Mutating a minibinder against a SUI1 domain-containing protein

The target is a SUI1 domain-containing protein from Pentapetalae, possibly a single domain of it.

Target sequence: MVELDIQIPSAFDPFAEAEEFGRTGTKDYVHIRIQQRNGKKSLTTIQGLKQDLSADKILKCLKKEFCCNGNVVHDNELGKIIQLQGDQRKKVAHFLVDAGIVQKDQIKIHGF

Starting binder: SIVARVQRALIEVESMSNKEFKRFLRRFRRLLRRNGLSPRAIRTIMRLLRIFHGGDGDDDDDDN

Every structure and binding outcome here comes from computation rather than experiment.

1. Does the binder mutation Lys22→Arg favour or disfavour binding? Prediction: It does neither. Position 22 is on the binder's second helix, where neither side chain makes lasting contact with the target, and the swap preserves the positive charge. The starting design remains the current lead.

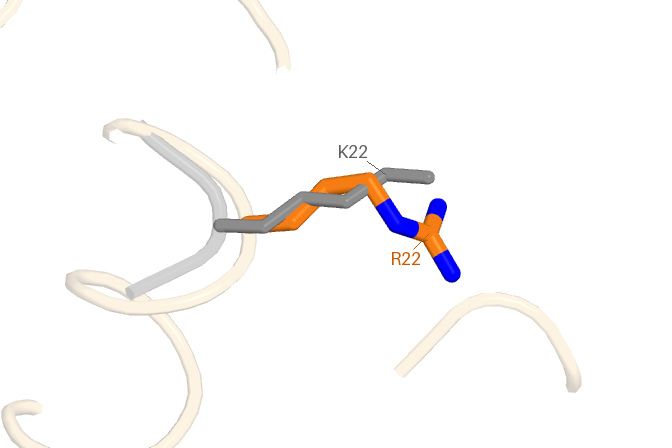
Lys22→Arg, with the old side chain gray and the new one orange; target residues, blue in close-ups, are too distant to appear here. Dashes in these pictures mark polar contacts in a single prediction; some don't hold up in repeat predictions, and the text doesn't count them.

2. What is the effect of Ile45→Phe with Phe52→Lys on binding? Prediction: Strongly negative. Both sit on helix 3, where Ile45 rests against target Ala99 and Phe52 lies among target Ser54, Lys57 and Ile58. The mutant has no reliable bound arrangement and is dropped. Crowding at 45 or a positive charge beside target Lys57 could each be responsible.

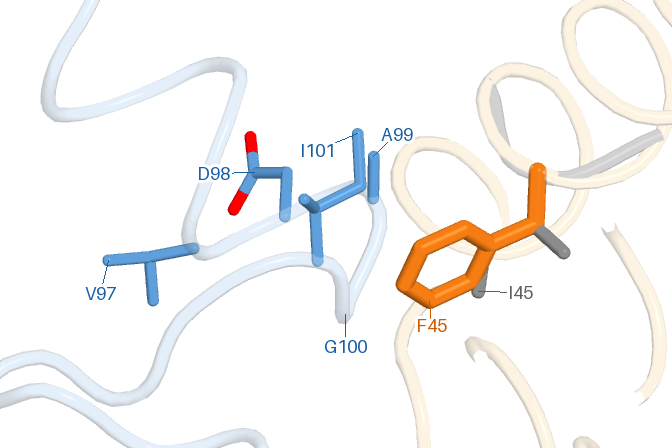
Ile45→Phe, overlaid on the earlier pose near target Asp98, Ala99 and Gly100.

3. How should Gly36→Tyr with Ile51→Gln affect complex formation? Prediction: It is disfavoured. Loop position 36 stays clear of the target. On helix 3, Gln51 keeps isoleucine's contacts with target Lys57, Lys60 and Cys61, but binder Arg47 loses target Cys61, and binder Asp56 loses its salt bridge to target Lys60. A polar amide may suit this patch poorly, though the pair leaves the cause open. Neither mutation is kept.

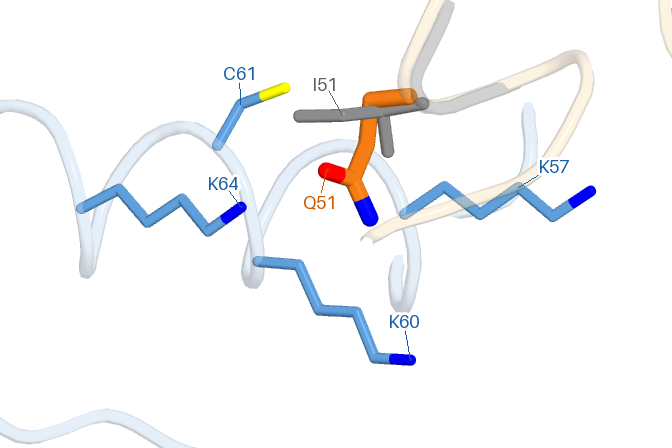
Ile51→Gln beside target Lys57, Lys60, Cys61 and Lys64.

4. Do Val6→Ile and Asp59→Glu help or harm binding? Prediction: Neither, really. On helix 1, Val6 only grazes target Ala99 and Gly100, while the slightly larger isoleucine settles against Gly100. Loop position 59 has no stable partner with either acid. The current lead stands.

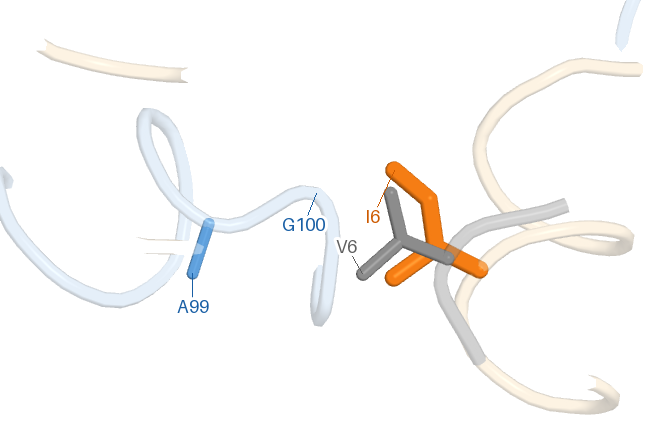
Val6→Ile next to target Ala99 and Gly100.

5. Where does the Ile45→Val mutant land relative to the current lead? Prediction: On par. Valine is one carbon smaller but still branched and hydrophobic, and it still reaches target Ala99. That extra carbon appears dispensable, but with nothing gained, Ile45 stays.

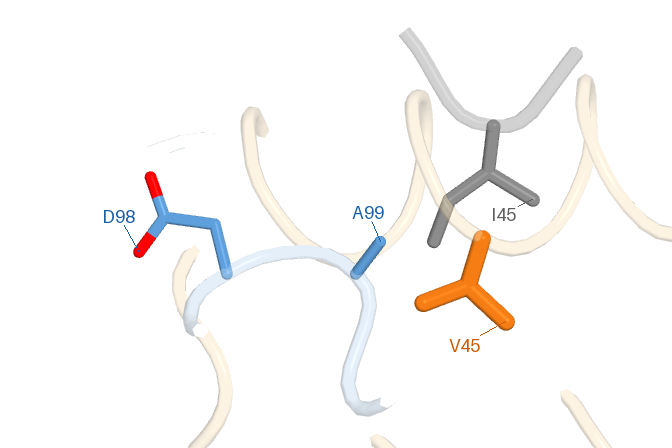
Ile45→Val next to target Asp98 and Ala99.

6. Do Gln7→His and Ala41→Ser damage the interface? Prediction: No, binding likely benefits. On helix 1, His7 keeps glutamine's contacts with target Lys50 and Leu53, but hydrogen-bonds to target Asp52 instead of the Ile101 backbone. On helix 3, Ser41 touches target Asp98 as alanine does and adds a hydrogen bond to its backbone. The binder shifts, and its Leu48 loses target Phe95. Either new bond could explain the gain, and both mutations enter the current lead.

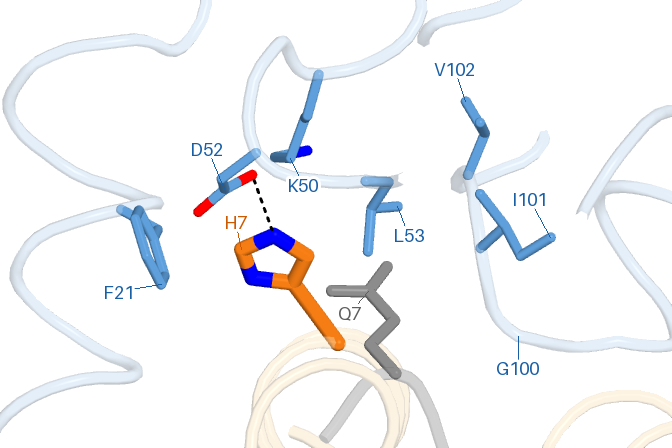
Gln7→His with nearby target residues, including Lys50, Asp52, Leu53 and Ile101.

7. Is Thr44→Ile favourable or unfavourable for binding? Prediction: Favourable. This helix 3 position lies against target Phe95 and Ala99 before and after, and binder Arg47 gains a contact with target Lys64. Replacing threonine's hydroxyl with hydrocarbon probably makes a better match for those two nonpolar neighbours. Ile44 is carried forward.

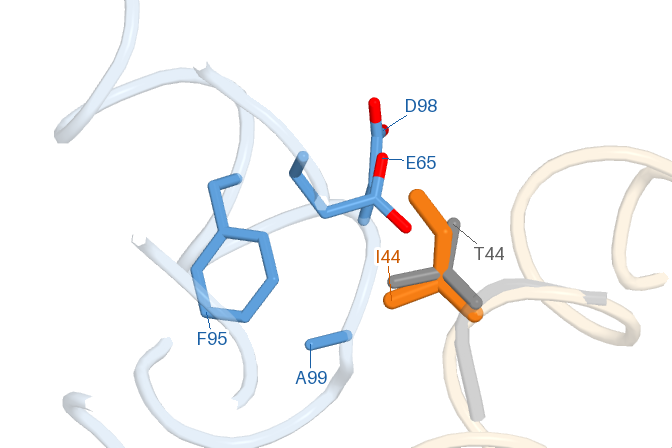
Thr44→Ile among target Glu65, Phe95, Asp98 and Ala99.

8. What do Ile44→Tyr and Asp56→Tyr do to binding? Prediction: Negative. Tyr44 retains target Phe95 and Ala99 and also reaches Glu65 and Asp98, and the binder moves. In the loop, Tyr56 loses the backbone hydrogen bond that Asp56 makes with target Lys64. The bulky ring at 44 or the lost bond may be the cost. Both mutations are discarded.

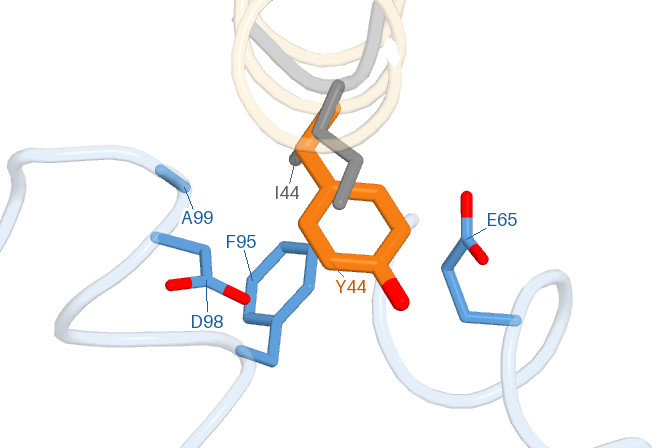
Ile44→Tyr among target Glu65, Phe95, Asp98 and Ala99.

9. What happens to complex formation with Ile51→Leu and Gly55→Leu? Prediction: It is disfavoured. Leu51 still meets target Lys60 and Cys61 but no longer Lys57. In the loop, Gly55 brushes target Lys60, whereas Leu55 finds no steady partner. Different branching at 51 may matter, as may losing glycine's flexibility. The current lead is unchanged.

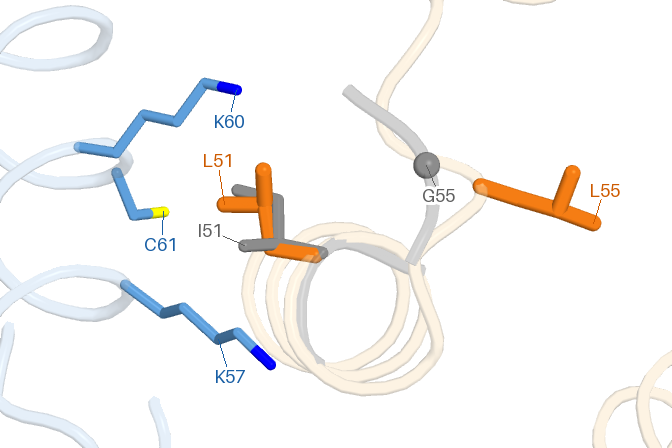
Ile51→Leu and Gly55→Leu near target Lys57, Lys60 and Cys61, with the old binder overlaid on the new pose.

10. Does Ile45→Glu help or harm binding? Prediction: It harms it badly. Isoleucine covers target Ala99, while the glutamate mutant cannot be placed on the target with confidence. Burying a charge against a methyl group, close to the acidic target Asp98, is probably very costly. Ile45 stays.

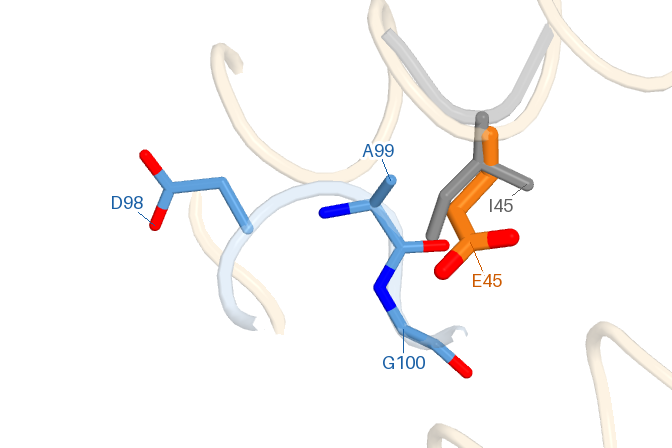
Ile45→Glu, overlaid on the earlier pose near target Asp98, Ala99 and Gly100.

11. Where do Ser41→Ala and Ile44→Thr leave the design relative to the current lead? Prediction: Below it. Both restore starting residues. Ala41 still touches target Asp98 but loses the hydrogen bond to its backbone, and Thr44 returns a hydroxyl to target Phe95 and Ala99. This agrees with mutant 7, though it cannot show what serine contributes alone. Ser41 and Ile44 are retained.

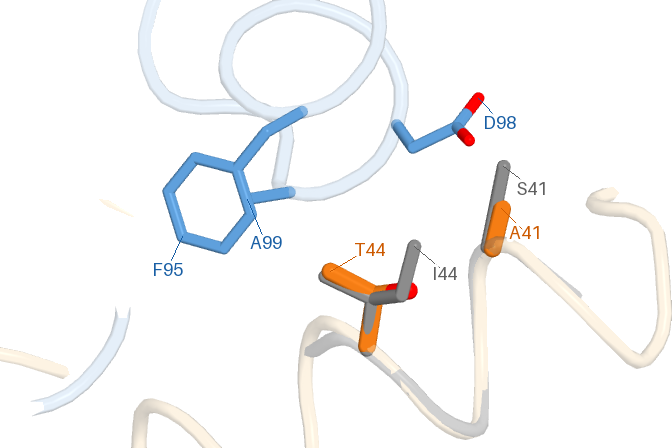
Ser41→Ala and Ile44→Thr near target Phe95, Asp98 and Ala99, with the old binder overlaid on the new pose.

12. Does His7→Tyr damage the interface? Prediction: Yes, binding likely suffers. Like histidine, tyrosine leans on target Lys50 and Leu53 and hydrogen-bonds to Asp52, so the contacts do not explain the drop. His7 stays.

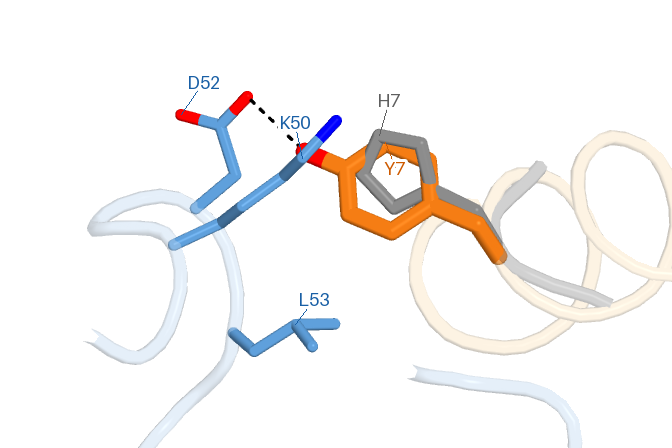
His7→Tyr near target Lys50, Asp52 and Leu53, with the old binder overlaid on the new pose.

13. Do Asn35→Arg and Asp59→Glu favour or disfavour binding? Prediction: They favour it. Neither position 35 on helix 2 nor loop position 59 holds on to the target before or after, so no direct contact accounts for this. Asp59→Glu also appears in the neutral mutant 4, but neither mutation is tested alone. Both join the current lead.

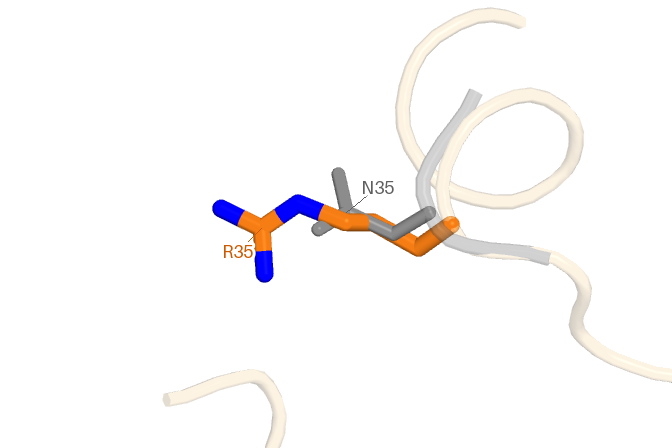
Asn35→Arg, with no target residue near enough to draw.

14. What is the effect of Ile51→Glu on binding? Prediction: Negative. Glutamate keeps the contacts with target Lys57, Lys60 and Cys61 and adds a salt bridge to Lys60. However, the binder shifts: its Leu48 gains target Ala99, while target Lys64 loses both its contact with binder Arg47 and its salt bridge with binder Asp58. The new ion pair apparently cannot repay these losses and the reduced hydrophobic surface. Ile51 stays.

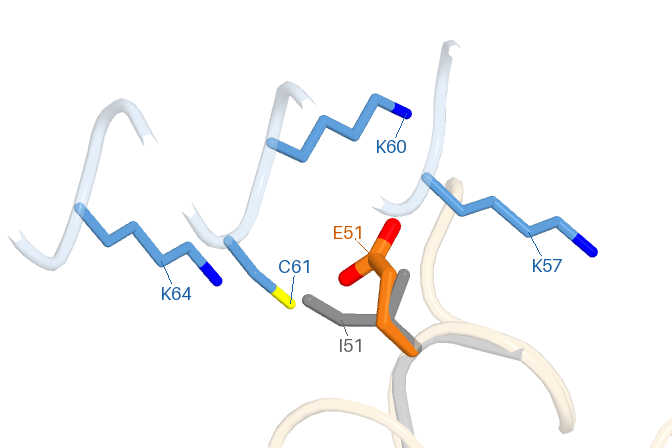
Ile51→Glu near target Lys57, Lys60, Cys61 and Lys64, with the old binder overlaid on the new pose.

15. How should Ile45→Glu with Ile51→Leu affect complex formation? Prediction: It is strongly disfavoured. In the current lead, Ile45 meets target Ala99 and Ile51 meets target Lys57, Lys60 and Cys61. The mutant yields no trustworthy complex and is set aside. Glu45 alone does the same in mutant 10, so it probably suffices here.

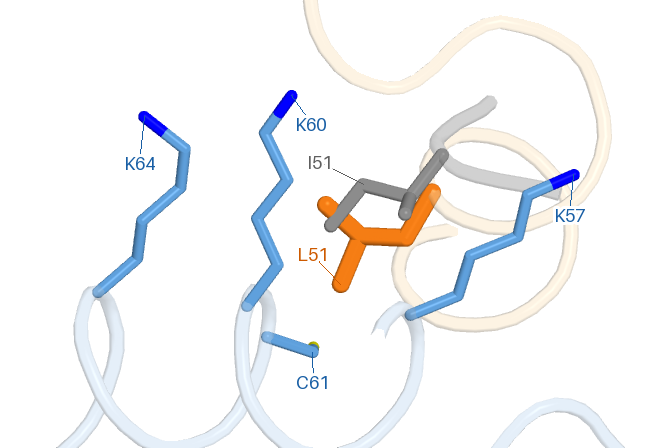
Ile51→Leu, overlaid on the earlier pose near target Lys57, Lys60, Cys61 and Lys64.

16. Does Val6→Phe help or harm binding? Prediction: It harms it severely. In the current lead, Val6 sits against target Gly100. Phenylalanine touches target Ala99 as well, but the binder is displaced and its Ile11 loses target Leu53. Since isoleucine is tolerated in mutant 4, there seems to be room for one more carbon but not for a ring. Val6 stays.

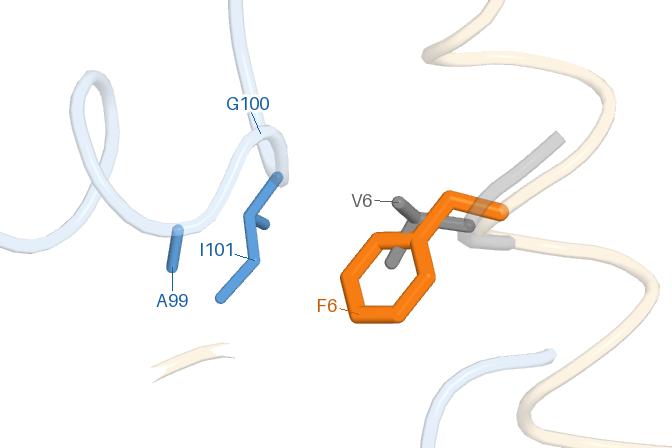
Val6→Phe near target Ala99, Gly100 and Ile101, with the old binder overlaid on the new pose.

17. Do Val3→Asn and Arg47→Trp damage the interface? Prediction: Yes, binding likely suffers. On helix 1, Val3 rests against target Gly100 and Gln103, while Asn3 hydrogen-bonds to Gln103 and the Gly100 backbone. On helix 3, Trp47 keeps target Cys61 and Lys64 and adds Phe95, but gives up arginine's salt bridge to target Glu65. Binder Arg43 loses its bridge to Glu65 too. Binder Leu48 gains target Ala99, while binder Ile11 and Ser41 lose their packing against target Leu53 and Asp98, respectively. The lost ion pairs may outweigh the gains, though either mutation could be at fault. Neither is kept.

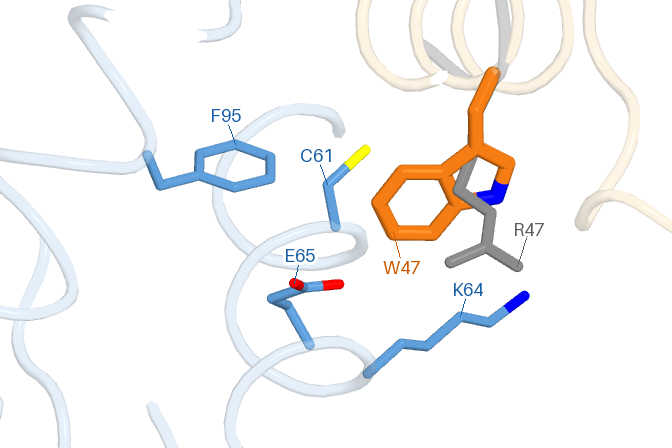
Arg47→Trp near target Cys61, Lys64, Glu65 and Phe95, with the old binder overlaid on the new pose.

The best design overall is mutant 13, which carries Gln7→His, Asn35→Arg, Ala41→Ser, Thr44→Ile and Asp59→Glu. Its predicted binding is far better than that of the starting design, and its interface is modelled with confidence.

Final binder: SIVARVHRALIEVESMSNKEFKRFLRRFRRLLRRRGLSPRSIRIIMRLLRIFHGGDGDEDDDDN

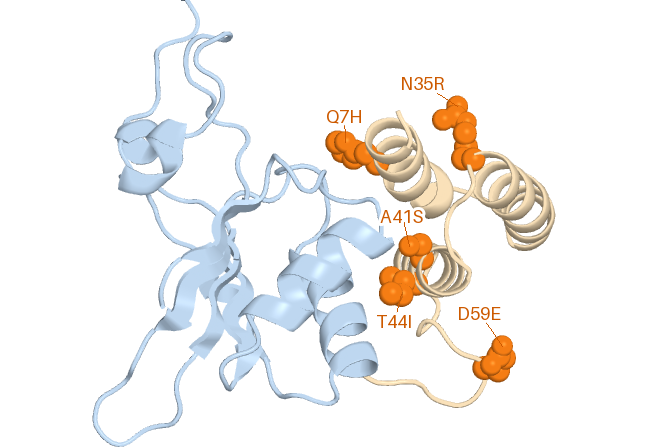
The final complex, with the target pale blue, the binder pale orange and side chains that differ from the start as orange spheres.

For this target, the predictions favour a closely fitted hydrophobic face on binder helix 3. That means isoleucine at 44 against target Phe95 and Ala99, isoleucine or valine at 45 over target Ala99, and isoleucine at 51 against target Lys57, Lys60 and Cys61. Binder Leu48 and Phe52 complete the face, though neither is tested alone. On helix 1, they favour valine or isoleucine at 6, beside target Gly100.

Polar contacts surround this core. Binder His7 and Ser41, favoured as a pair, hydrogen-bond to target Asp52 and the Asp98 backbone. Modelled salt bridges link binder Glu14 to target Lys57, binder Arg40 to target Asp98, binder Arg43 and Arg47 to target Glu65, and binder Asp58 to target Lys64. Binder Arg35 and Glu59 are favoured together without any steady contact.

The predictions argue most strongly against glutamate at binder position 45 and phenylalanine at 6, and also against glutamate at 51 and tyrosine at 7. Aromatic rings at 44, 45 or 47 and lysine at 52 are suspect, but appear only in double mutants. A side chain that adds contacts can still make a poorer design, especially when it disturbs those already in place.